The target is guanylate kinase from a Poribacteria bacterium.

Target sequence: MLLVVSGPSGAGKTEAVRELCARRTIRRSVSATTRRPRAGEQDGVDYHFLESDEFMRRVDAGEFAEWANYRSHCYGTLRSTVDRAGEQGGDIVLEIDVQGGAQVRARYPEALLVFILPPDMPTLRRRLEFRDTETADVRERRLQAAASEIQRGSMYDYAIVNHEGKLSDTVDMIEAVIEADRRRLSTRRAISLSGHHAGYIPSDTQEHTG

Starting antibody Fv, with the heavy and light chains each numbered sequentially: VH: EVQLEQSGAELMKPGASVKISCKATGYILKKYFTEWIKQRPGHSLEWIGEIFHLRDKTYYNEKVKGKVTFTADASSNTAYMQLSSLTSEDSAVYYCARGDNPPDYWGQGTTLTVSS VL: DIELTQSPATLSVTPGDSVSLSCRASQSVDEELHWYQQKSHESPRLLIKYASTLESGIPSRFSGSGSGTDFTLSINSVETEDFGVYFCQQTGDDIDTFGGGTKLDIK

Predicted complex (target, then binder):
Amino acid sequence: MLLVVSGPSGAGKTEAVRELCARRTIRRSVSATTRRPRAGEQDGVDYHFLESDEFMRRVDAGEFAEWANYRSHCYGTLRSTVDRAGEQGGDIVLEIDVQGGAQVRARYPEALLVFILPPDMPTLRRRLEFRDTETADVRERRLQAAASEIQRGSMYDYAIVNHEGKLSDTVDMIEAVIEADRRRLSTRRAISLSGHHAGYIPSDTQEHTG
Amino acid sequence: EVQLEQSGAELMKPGASVKISCKATGYILKKYFTEWIKQRPGHSLEWIGEIFHLRDKTYYNEKVKGKVTFTADASSNTAYMQLSSLTSEDSAVYYCARGDNPPDYWGQGTTLTVSS
Amino acid sequence: DIELTQSPATLSVTPGDSVSLSCRASQSVDEELHWYQQKSHESPRLLIKYASTLESGIPSRFSGSGSGTDFTLSINSVETEDFGVYFCQQTGDDIDTFGGGTKLDIK
Repeated sequence: MLLVVSGPSGAGKTEAVRELCARRTIRRSVSATTRRPRAGEQDGVDYHFLESDEFMRRVDAGEFAEWANYRSHCYGTLRSTVDRAGEQGGDIVLEIDVQGGAQVRARYPEALLVFILPPDMPTLRRRLEFRDTETADVRERRLQAAASEIQRGSMYDYAIVNHEGKLSDTVDMIEAVIEADRRRLSTRRAISLSGHHAGYIPSDTQEHTG
Repeated sequence: EVQLEQSGAELMKPGASVKISCKATGYILKKYFTEWIKQRPGHSLEWIGEIFHLRDKTYYNEKVKGKVTFTADASSNTAYMQLSSLTSEDSAVYYCARGDNPPDYWGQGTTLTVSS
Repeated sequence: DIELTQSPATLSVTPGDSVSLSCRASQSVDEELHWYQQKSHESPRLLIKYASTLESGIPSRFSGSGSGTDFTLSINSVETEDFGVYFCQQTGDDIDTFGGGTKLDIK
């Protein structure tokens, strides 16, 4: 299973993904980036750190499941990372932005896309205002970017609100969505059920029976 | 060898538009970010914005939004910055640079003078 | 925008002296801070990237250190070609910003 988790900065998606991975045998993807490693980061562990020329060569070669550019840097998920997890029968989670989510939707129709929301905009503003020494100007730009990202998240399969102090409940809901999606008869993947399993799906029709 | 060659000095009247060119040699322009930076005499450098030409993705400093447009011509490996509705505050040296975490190669600069 | 405050504004030294130039960010930029030299009538020249990585072709007398909000460019045994203005730049935010510069003058 390929899980995509997105959400605006301050929604708690990183914490939710970390907790989900602690509860389940699900791999957290190691992204590729063109930015330099920060102190304490290791190649192949925190990121695959690539030179810009090499990153773009792999883009041209179709080696990314998704990639995005963000201010002088590129980020992406290698197809080999996703495909290797699937070949091993394992689950993998991608923590990526909505631009990457749209690419995954197009390339991996079977992917499960989950969007983490803050409870409301005042709560998101308050969370952003407590982040260390950021200036008010920087915080306001981040809030506007977050609002825009929330609107774009409407293409995701599920939205989950991360309430204050309720991280465990948020992760419980992600797990419930994973289990429900595995039992879904309507599909984004090419599935033929004739001759394989119980259940029957007419072509071009989605089925919503449990 | 990576080099960026900019167009020559421009003398313009207020209200006009100008297009500054930045020709890259030694690399494929559209596979990198192209940065644009302004420097008024005796002042520090001011970031105007950047473009990733392969995705036509632009980032502008809010201070210049609506005044600046970035374009490129892949066949000539040349980036362009157009400034519109010129005022005396636009008088400066304008640099292009290759955005390779961080800007590593800079053009020689283009001096723009806007006077009535 | 992230403000970068450089100090001192001017530093007068004799060739052979060792100097340190300071850049302070208004919020953490992690290690996404870079240093440039600009000589009179020239474009900026990248010296140090990511706080401490020396750019190819830059003399080893230049070095950088710091992370978060406090950064230092060091020049060990200043040479006459080192006089000029030094700028720091951060790329850790949506909007790049530059410091006001430190002028390194002959004493």

All structures and effects on binding described here are a model's predictions, plausible estimates rather than measurements.

Is complex formation with the target favoured or disfavoured by heavy K57S? Strongly favoured, the prediction says. The starting design has no reliable placement on the target, whereas this variant settles into position, with heavy Ser57 hydrogen bonding to target Asn69. A short, neutral hydroxyl side chain probably suits this spot better than a long, charged lysine. The variant becomes the current lead.

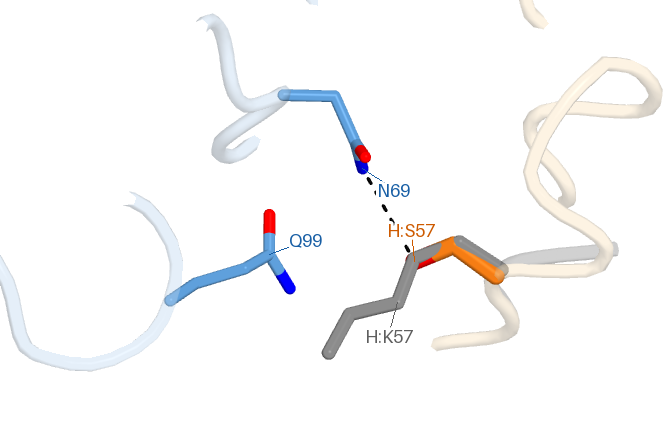
Heavy K57S near target Asn69 and Gln99, with the old side chain in gray, the new one in orange and target residues in blue. These views use one predicted model apiece and draw its polar contacts as dashes; a bond that most other predictions lack is treated as absent in the text.

After heavy F52S, how well does this binder bind? Probably far less well than before. In the current lead, heavy Phe52 rests against target Met56, Trp67, Asn69 and Cys74. With serine there, the model cannot place the binder convincingly. This largely hydrophobic patch seems to need the broad nonpolar surface of a ring, so phenylalanine stays.

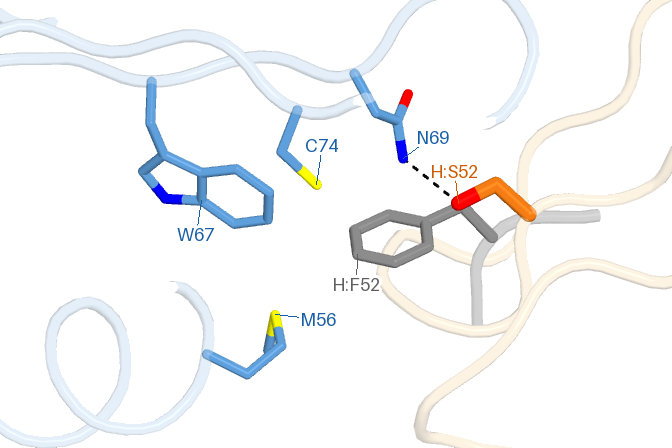
Heavy F52S with target Met56, Trp67, Asn69 and Cys74.

Would you expect heavy K31L and F33H to help this binder engage the target? No, they should greatly hinder engagement. Heavy Lys31 lies along target Met56 and forms a salt bridge with Asp60, while heavy Phe33 covers target Asn69, Ser72 and His73. The variant has no dependable binding position. Leucine cannot pair with an acid, and histidine is smaller and more polar than phenylalanine, so either could be responsible. Neither is kept.

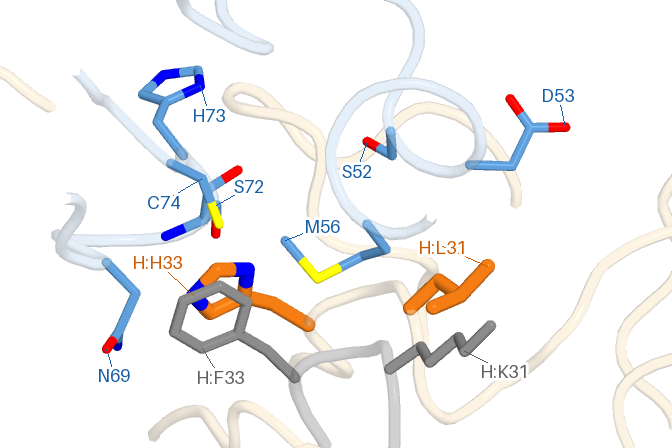
Heavy F33H and K31L with target residues including Met56, Asn69, Ser72 and His73.

Does heavy S57R favour or disfavour complex formation? It is predicted to disfavour it. Heavy Arg57 leans on target Asn69 and reaches Gln99 with a hydrogen bond, but the serine's bond to Asn69 is gone. Heavy Phe33 trades target His73 for Arg71, and heavy Phe52 leaves target Cys74. As lysine also fares worse here, a long cationic side chain may unsettle the neighbouring rings. Serine stays.

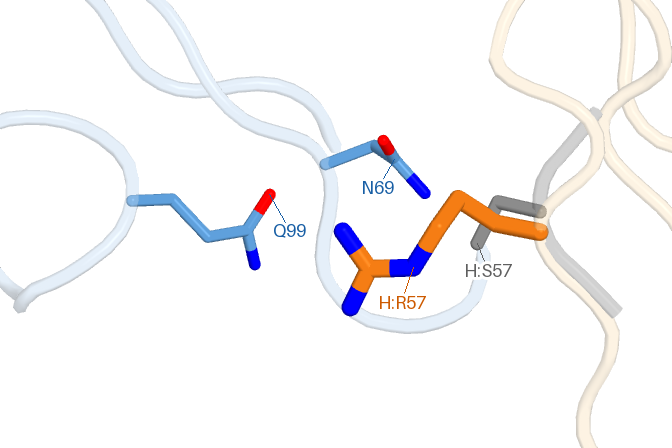
Heavy S57R with target Asn69 and Gln99.

With heavy K31Y, H53E and L54A plus light D96Y, how well does the binder bind? Probably better than before. Heavy Tyr31 replaces the salt bridge to target Asp60 with a hydrogen bond and spreads across Asp53, Met56, Arg57 and Asp60, as a flat ring can on a helix surface. Heavy position 53 has no lasting contact either way, and heavy Ala54 only grazes target Met56 and Trp67, where leucine pressed against Trp67.

Light Tyr96 hydrogen bonds to target Ser72, and light Asp94 takes over the salt bridge to target Arg71 from light Asp96. Hydrogen bonds from heavy Tyr32 to target Asp53 and from light Asp94 to target Tyr70 are lost. No single substitution can be credited, and all four pass into the current lead.

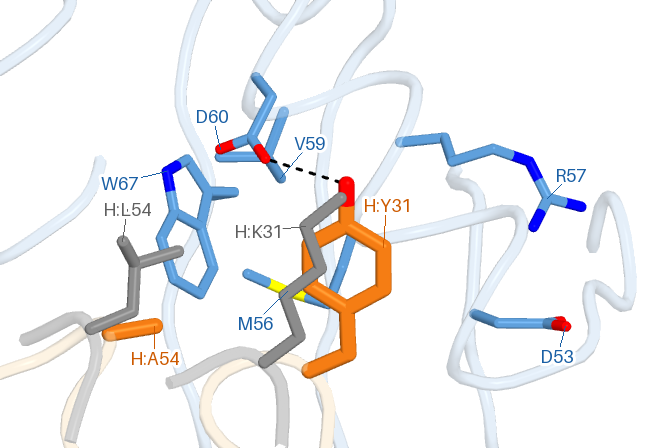
Heavy K31Y and L54A with target Asp53, Met56, Arg57, Val59, Asp60 and Trp67.

Should heavy A54F and light Q27N help the binder engage the target? No, they are expected to hinder it. Heavy Phe54 gains contact with target Met56, Val59, Asp60 and Trp67. Light Gln27 touches target Glu134 and hydrogen bonds to Thr135, whereas the shorter asparagine bonds to the backbone of Thr133. Light Asp93 also leaves target Val138. The added aromatic surface does not yield a net gain, and both substitutions are dropped.

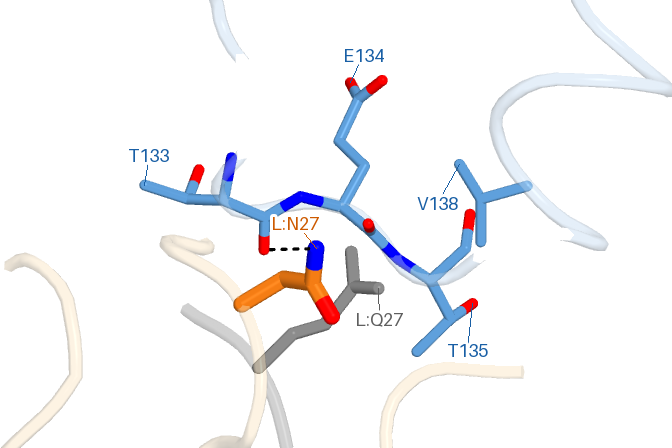
Light Q27N with target Thr133, Glu134, Thr135 and Val138.

Is the complex favoured or disfavoured by heavy F52Y and light K49R? Disfavoured, according to the model. Heavy Tyr52 keeps target Trp67, Asn69 and Cys74 but loses Met56, and heavy Arg55 no longer rests on Asn69. Light Lys49 only brushes target Arg36, while arginine there presses one positive charge against another. Repulsion, an ill-suited hydroxyl or both could explain the result. The current lead stands.

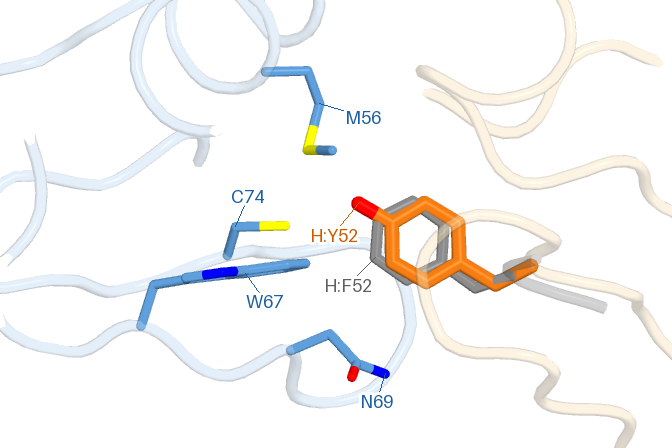
Heavy F52Y with target Met56, Trp67, Asn69 and Cys74.

After light Q27K, how well does this binder bind? Probably about as well as before. Lysine gives up the glutamine's contacts with target Glu134 and Thr135 and finds no stable partner. Light Asp1 also parts from target Asp137, losing both a backbone hydrogen bond and a possible repulsion, and light Asp93 leaves target Val138. These contacts appear to contribute little on balance. Glutamine is retained.

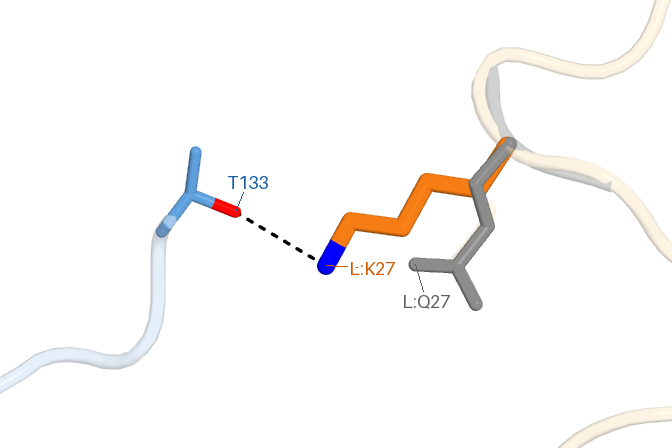
Light Q27K near target Thr133, with the old binder superimposed on the new pose.

Would you expect heavy D100E and light D93Y to aid engagement? No, they should hinder it. Heavy Glu100 behaves like the aspartate, hydrogen bonding to target Ser52 while sitting near the negative charge of Glu51. Light Asp93 touches target Val138 and forms a salt bridge with Arg141, but tyrosine only skims Arg71, Thr133 and Glu134. The lost charge pair is a plausible cause, though it is not tested alone. Both aspartates stay.

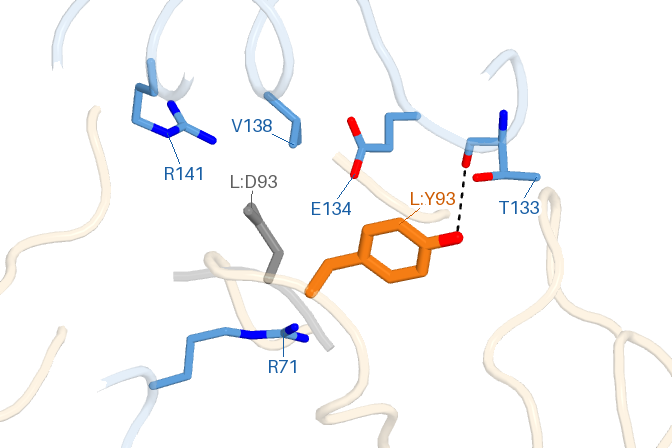
Light D93Y with target Arg71, Thr133, Glu134, Val138 and Arg141.

Is complex formation favoured or disfavoured by heavy Y31I, Y32F and Y59W together with light G92N? Strongly disfavoured in the prediction. Heavy Ile31 keeps only target Met56 from the tyrosine's broad footprint, and heavy Phe32 still meets target Ser52. Heavy Trp59 lies against target Asn69, Tyr70 and Arg71, where tyrosine merely grazed Arg141. Light Asn92 loses the glycine's backbone hydrogen bond to target Arg71. The losses at heavy 31 and light 92 may outweigh the tryptophan's new contacts, and the set is discarded.

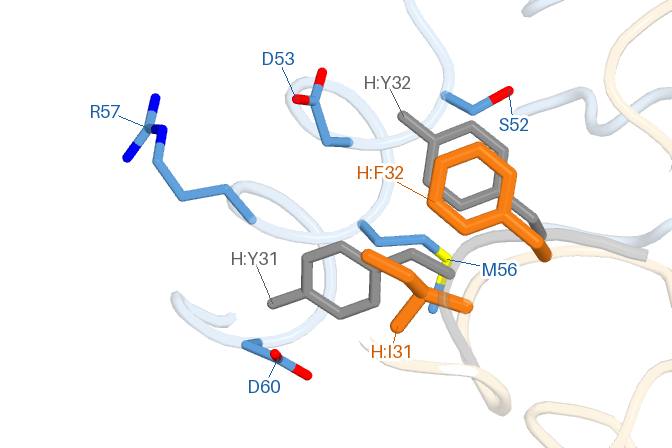
Heavy Y31I and Y32F with target Ser52, Asp53, Met56, Arg57 and Asp60.

How well does the binder bind after heavy F33E, F52Y and N101H plus light Y96R? Probably much less well. In the current lead, heavy Phe33 and Phe52 flank target Asn69, heavy Asn101 hydrogen bonds to target His73, and light Tyr96 bonds to target Ser72. The variant cannot be positioned with any certainty. Putting charges in place of rings at this closely fitted site may be costly, but the effects cannot be separated, and none of the substitutions is kept.

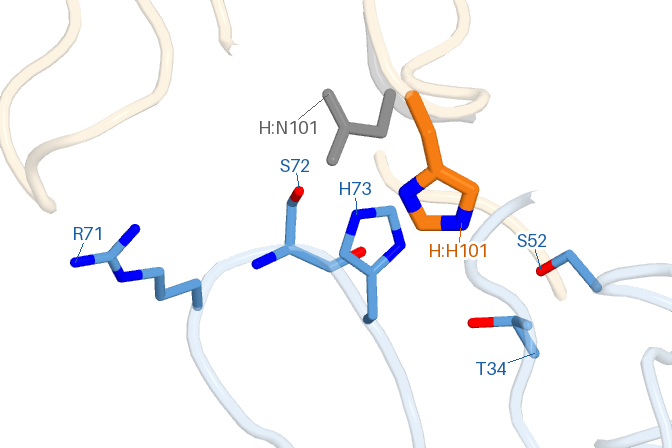
Heavy N101H with target Thr34, Ser52, Arg71, Ser72 and His73.

Would heavy Y31W and F33G help this binder engage the target? No, they should hinder it severely. Heavy Trp31 preserves much of the tyrosine's role, covering target Asp53, Met56 and Arg57 and hydrogen bonding to Asp60. Heavy Gly33 has no side chain to meet target Asn69 and Ser72. Heavy Glu50 also loses its bond to Ser72, and heavy Phe52 slips off Trp67 and Asn69. This points to the missing ring at heavy 33, without proving it. The current lead is unchanged.

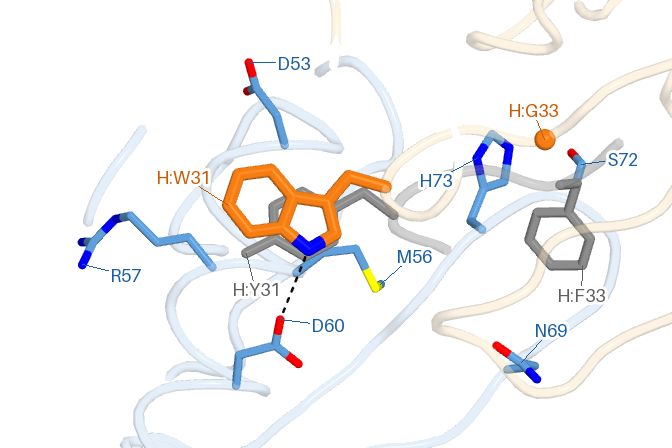
Heavy Y31W and F33G with target Asp53, Met56, Arg57, Asp60, Asn69, Ser72 and His73.

Does light I95P favour or disfavour the complex? Neither; predicted formation is essentially unaffected. Light Ile95 rests against target Arg141, and proline makes no persistent contact. Light Asp1 and Asp93 again part from target Asp137 and Val138. Nonpolar contact along this flexible arginine seems dispensable, but with nothing gained, isoleucine stays.

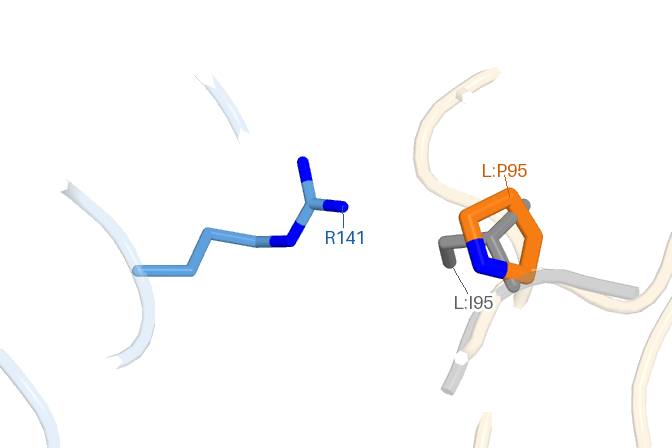
Light I95P with target Arg141.

After heavy F33L, A54K and D100W plus light T53E, how well does this binder bind? Probably less well than before. Heavy Leu33 keeps target Ser72 but loses Asn69, and heavy Lys54 lies against target Trp67. Heavy Trp100 abandons the hydrogen bond to target Ser52 and reaches Met56, Asn69, Ser72 and Cys74. Light Glu53 turns a hydrogen bond with target Arg36 into a salt bridge. Despite these additions, heavy Tyr31, Tyr32 and Glu50 each lose contact, suggesting a less suitable arrangement overall. The variant is set aside.

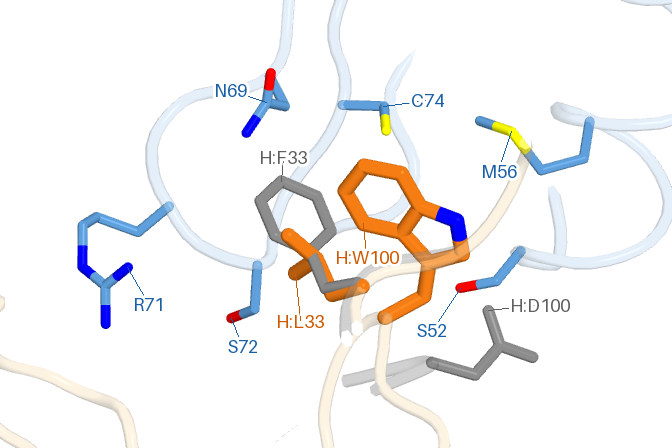
Heavy D100W and F33L with target Ser52, Met56, Asn69, Arg71, Ser72 and Cys74, with the old binder superimposed on the new pose.

Would you expect heavy K30N and Y31L, with light Y50F and G92E, to help engagement? No, they should hinder it greatly. Heavy Lys30 has only a slight contact with the target helix that heavy Tyr31 covers. Light Tyr50 rests on target Arg36, and the backbone of light Gly92 bonds to target Arg71. No credible placement survives the substitutions. Heavy 31 and light 92 again change together, so their roles remain entangled, and the current lead holds.

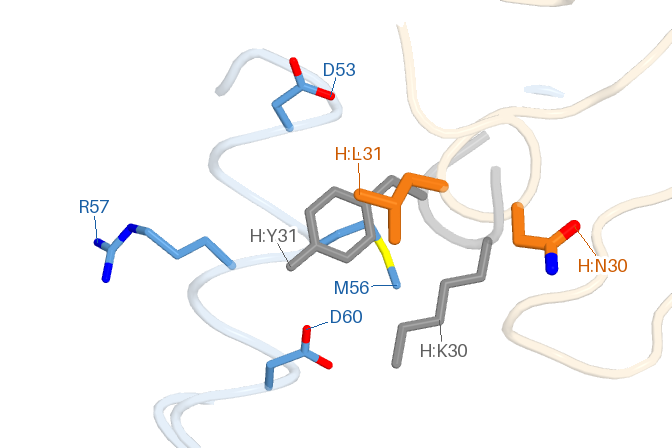
Heavy Y31L and K30N with target Asp53, Met56, Arg57 and Asp60.

Is complex formation favoured or disfavoured by heavy R55K and G99N? Favoured, the model suggests. Heavy Lys55 keeps the arginine's contacts with target Trp67, Asn69 and Gln99 and adds a hydrogen bond to the Trp67 backbone. Heavy Asn99 bonds to target Ser72, which glycine did not engage, and heavy Glu50 nestles against the same serine. The new bonds may outweigh the loss of heavy Asp100's bond to target Ser52 and of heavy Asn101's packing against target His73. The pair enters the current lead, with the credit undivided.

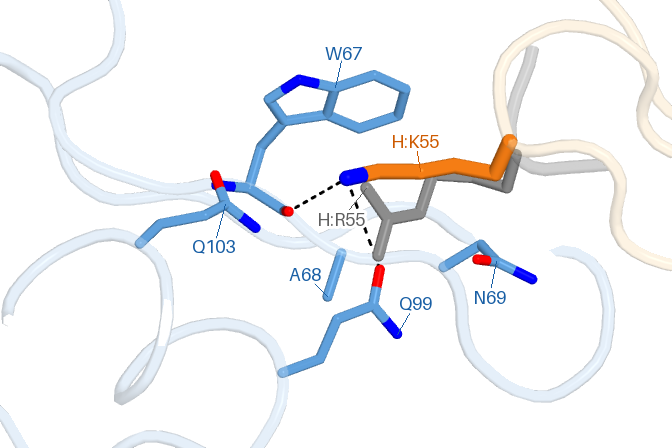
Heavy R55K with target Trp67, Ala68, Asn69, Gln99 and Gln103.

With heavy A54S and D100L, how well does the binder bind? Probably less well than before. Heavy Ser54, like alanine, only brushes target Met56 and Trp67. Heavy Leu100 removes the negative charge near target Glu51 but makes just a glancing contact with Ser52, and heavy Glu50 fits less snugly against target Ser72. These small changes do not clearly explain the decline. Neither substitution is kept.

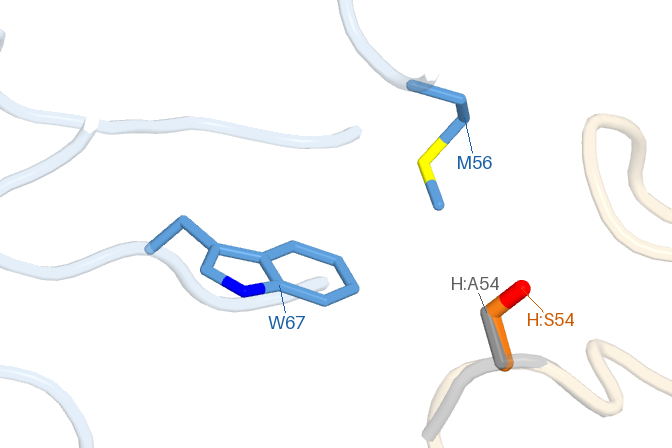
Heavy A54S with target Met56 and Trp67.

The best design overall carries heavy K31Y, H53E, L54A, R55K, K57S and G99N, and light D96Y. It is predicted to bind far better than the starting design, through a confidently modelled interface.

Final sequence: VH: EVQLEQSGAELMKPGASVKISCKATGYILKYYFTEWIKQRPGHSLEWIGEIFEAKDSTYYNEKVKGKVTFTADASSNTAYMQLSSLTSEDSAVYYCARNDNPPDYWGQGTTLTVSS VL: DIELTQSPATLSVTPGDSVSLSCRASQSVDEELHWYQQKSHESPRLLIKYASTLESGIPSRFSGSGSGTDFTLSINSVETEDFGVYFCQQTGDDIYTFGGGTKLDIK

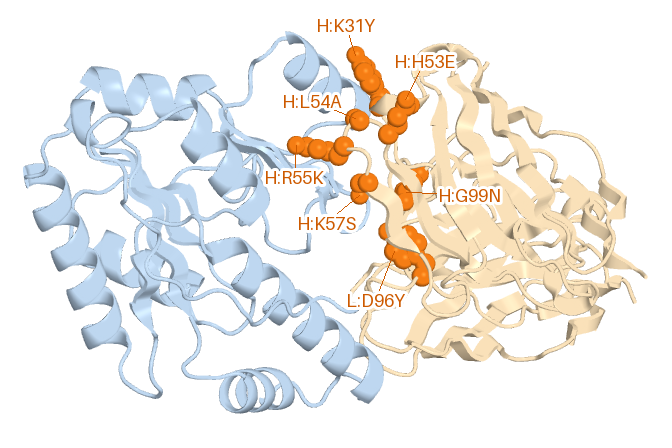
The whole final complex, with the target in pale blue, the binder in pale orange and side chains that differ from the start as orange spheres.

For this target, the predictions favour aromatic rings surrounded by well-placed hydrogen bonds. The clearest preferences, each tested alone, are phenylalanine at heavy 52, over target Met56, Trp67, Asn69 and Cys74, and a small serine at heavy 57, bonding to Asn69. Combined substitutions also support phenylalanine at heavy 33, against target Asn69, Ser72 and His73, and tyrosine at heavy 31, along the helix bearing target Asp60.

Around these rings, the favoured design supplies polar partners: heavy Glu50, heavy Asn99 and light Tyr96 for target Ser72, heavy Asn101 for His73, and heavy Lys55 for Gln99 and the Trp67 backbone. Light Asp93 and Asp94 offer negative charges to target Arg141 and Arg71. Light 27 and 95 appear more tolerant.

The predictions argue against shrinking the central rings or putting a long cationic side chain at heavy 57 and, less certainly, against replacing light Gly92 or bringing more positive charge up to target Arg36. Extra bulk is no assurance either, since variants with larger side chains at heavy 54, 59 or 100 add contacts yet are predicted to bind less well.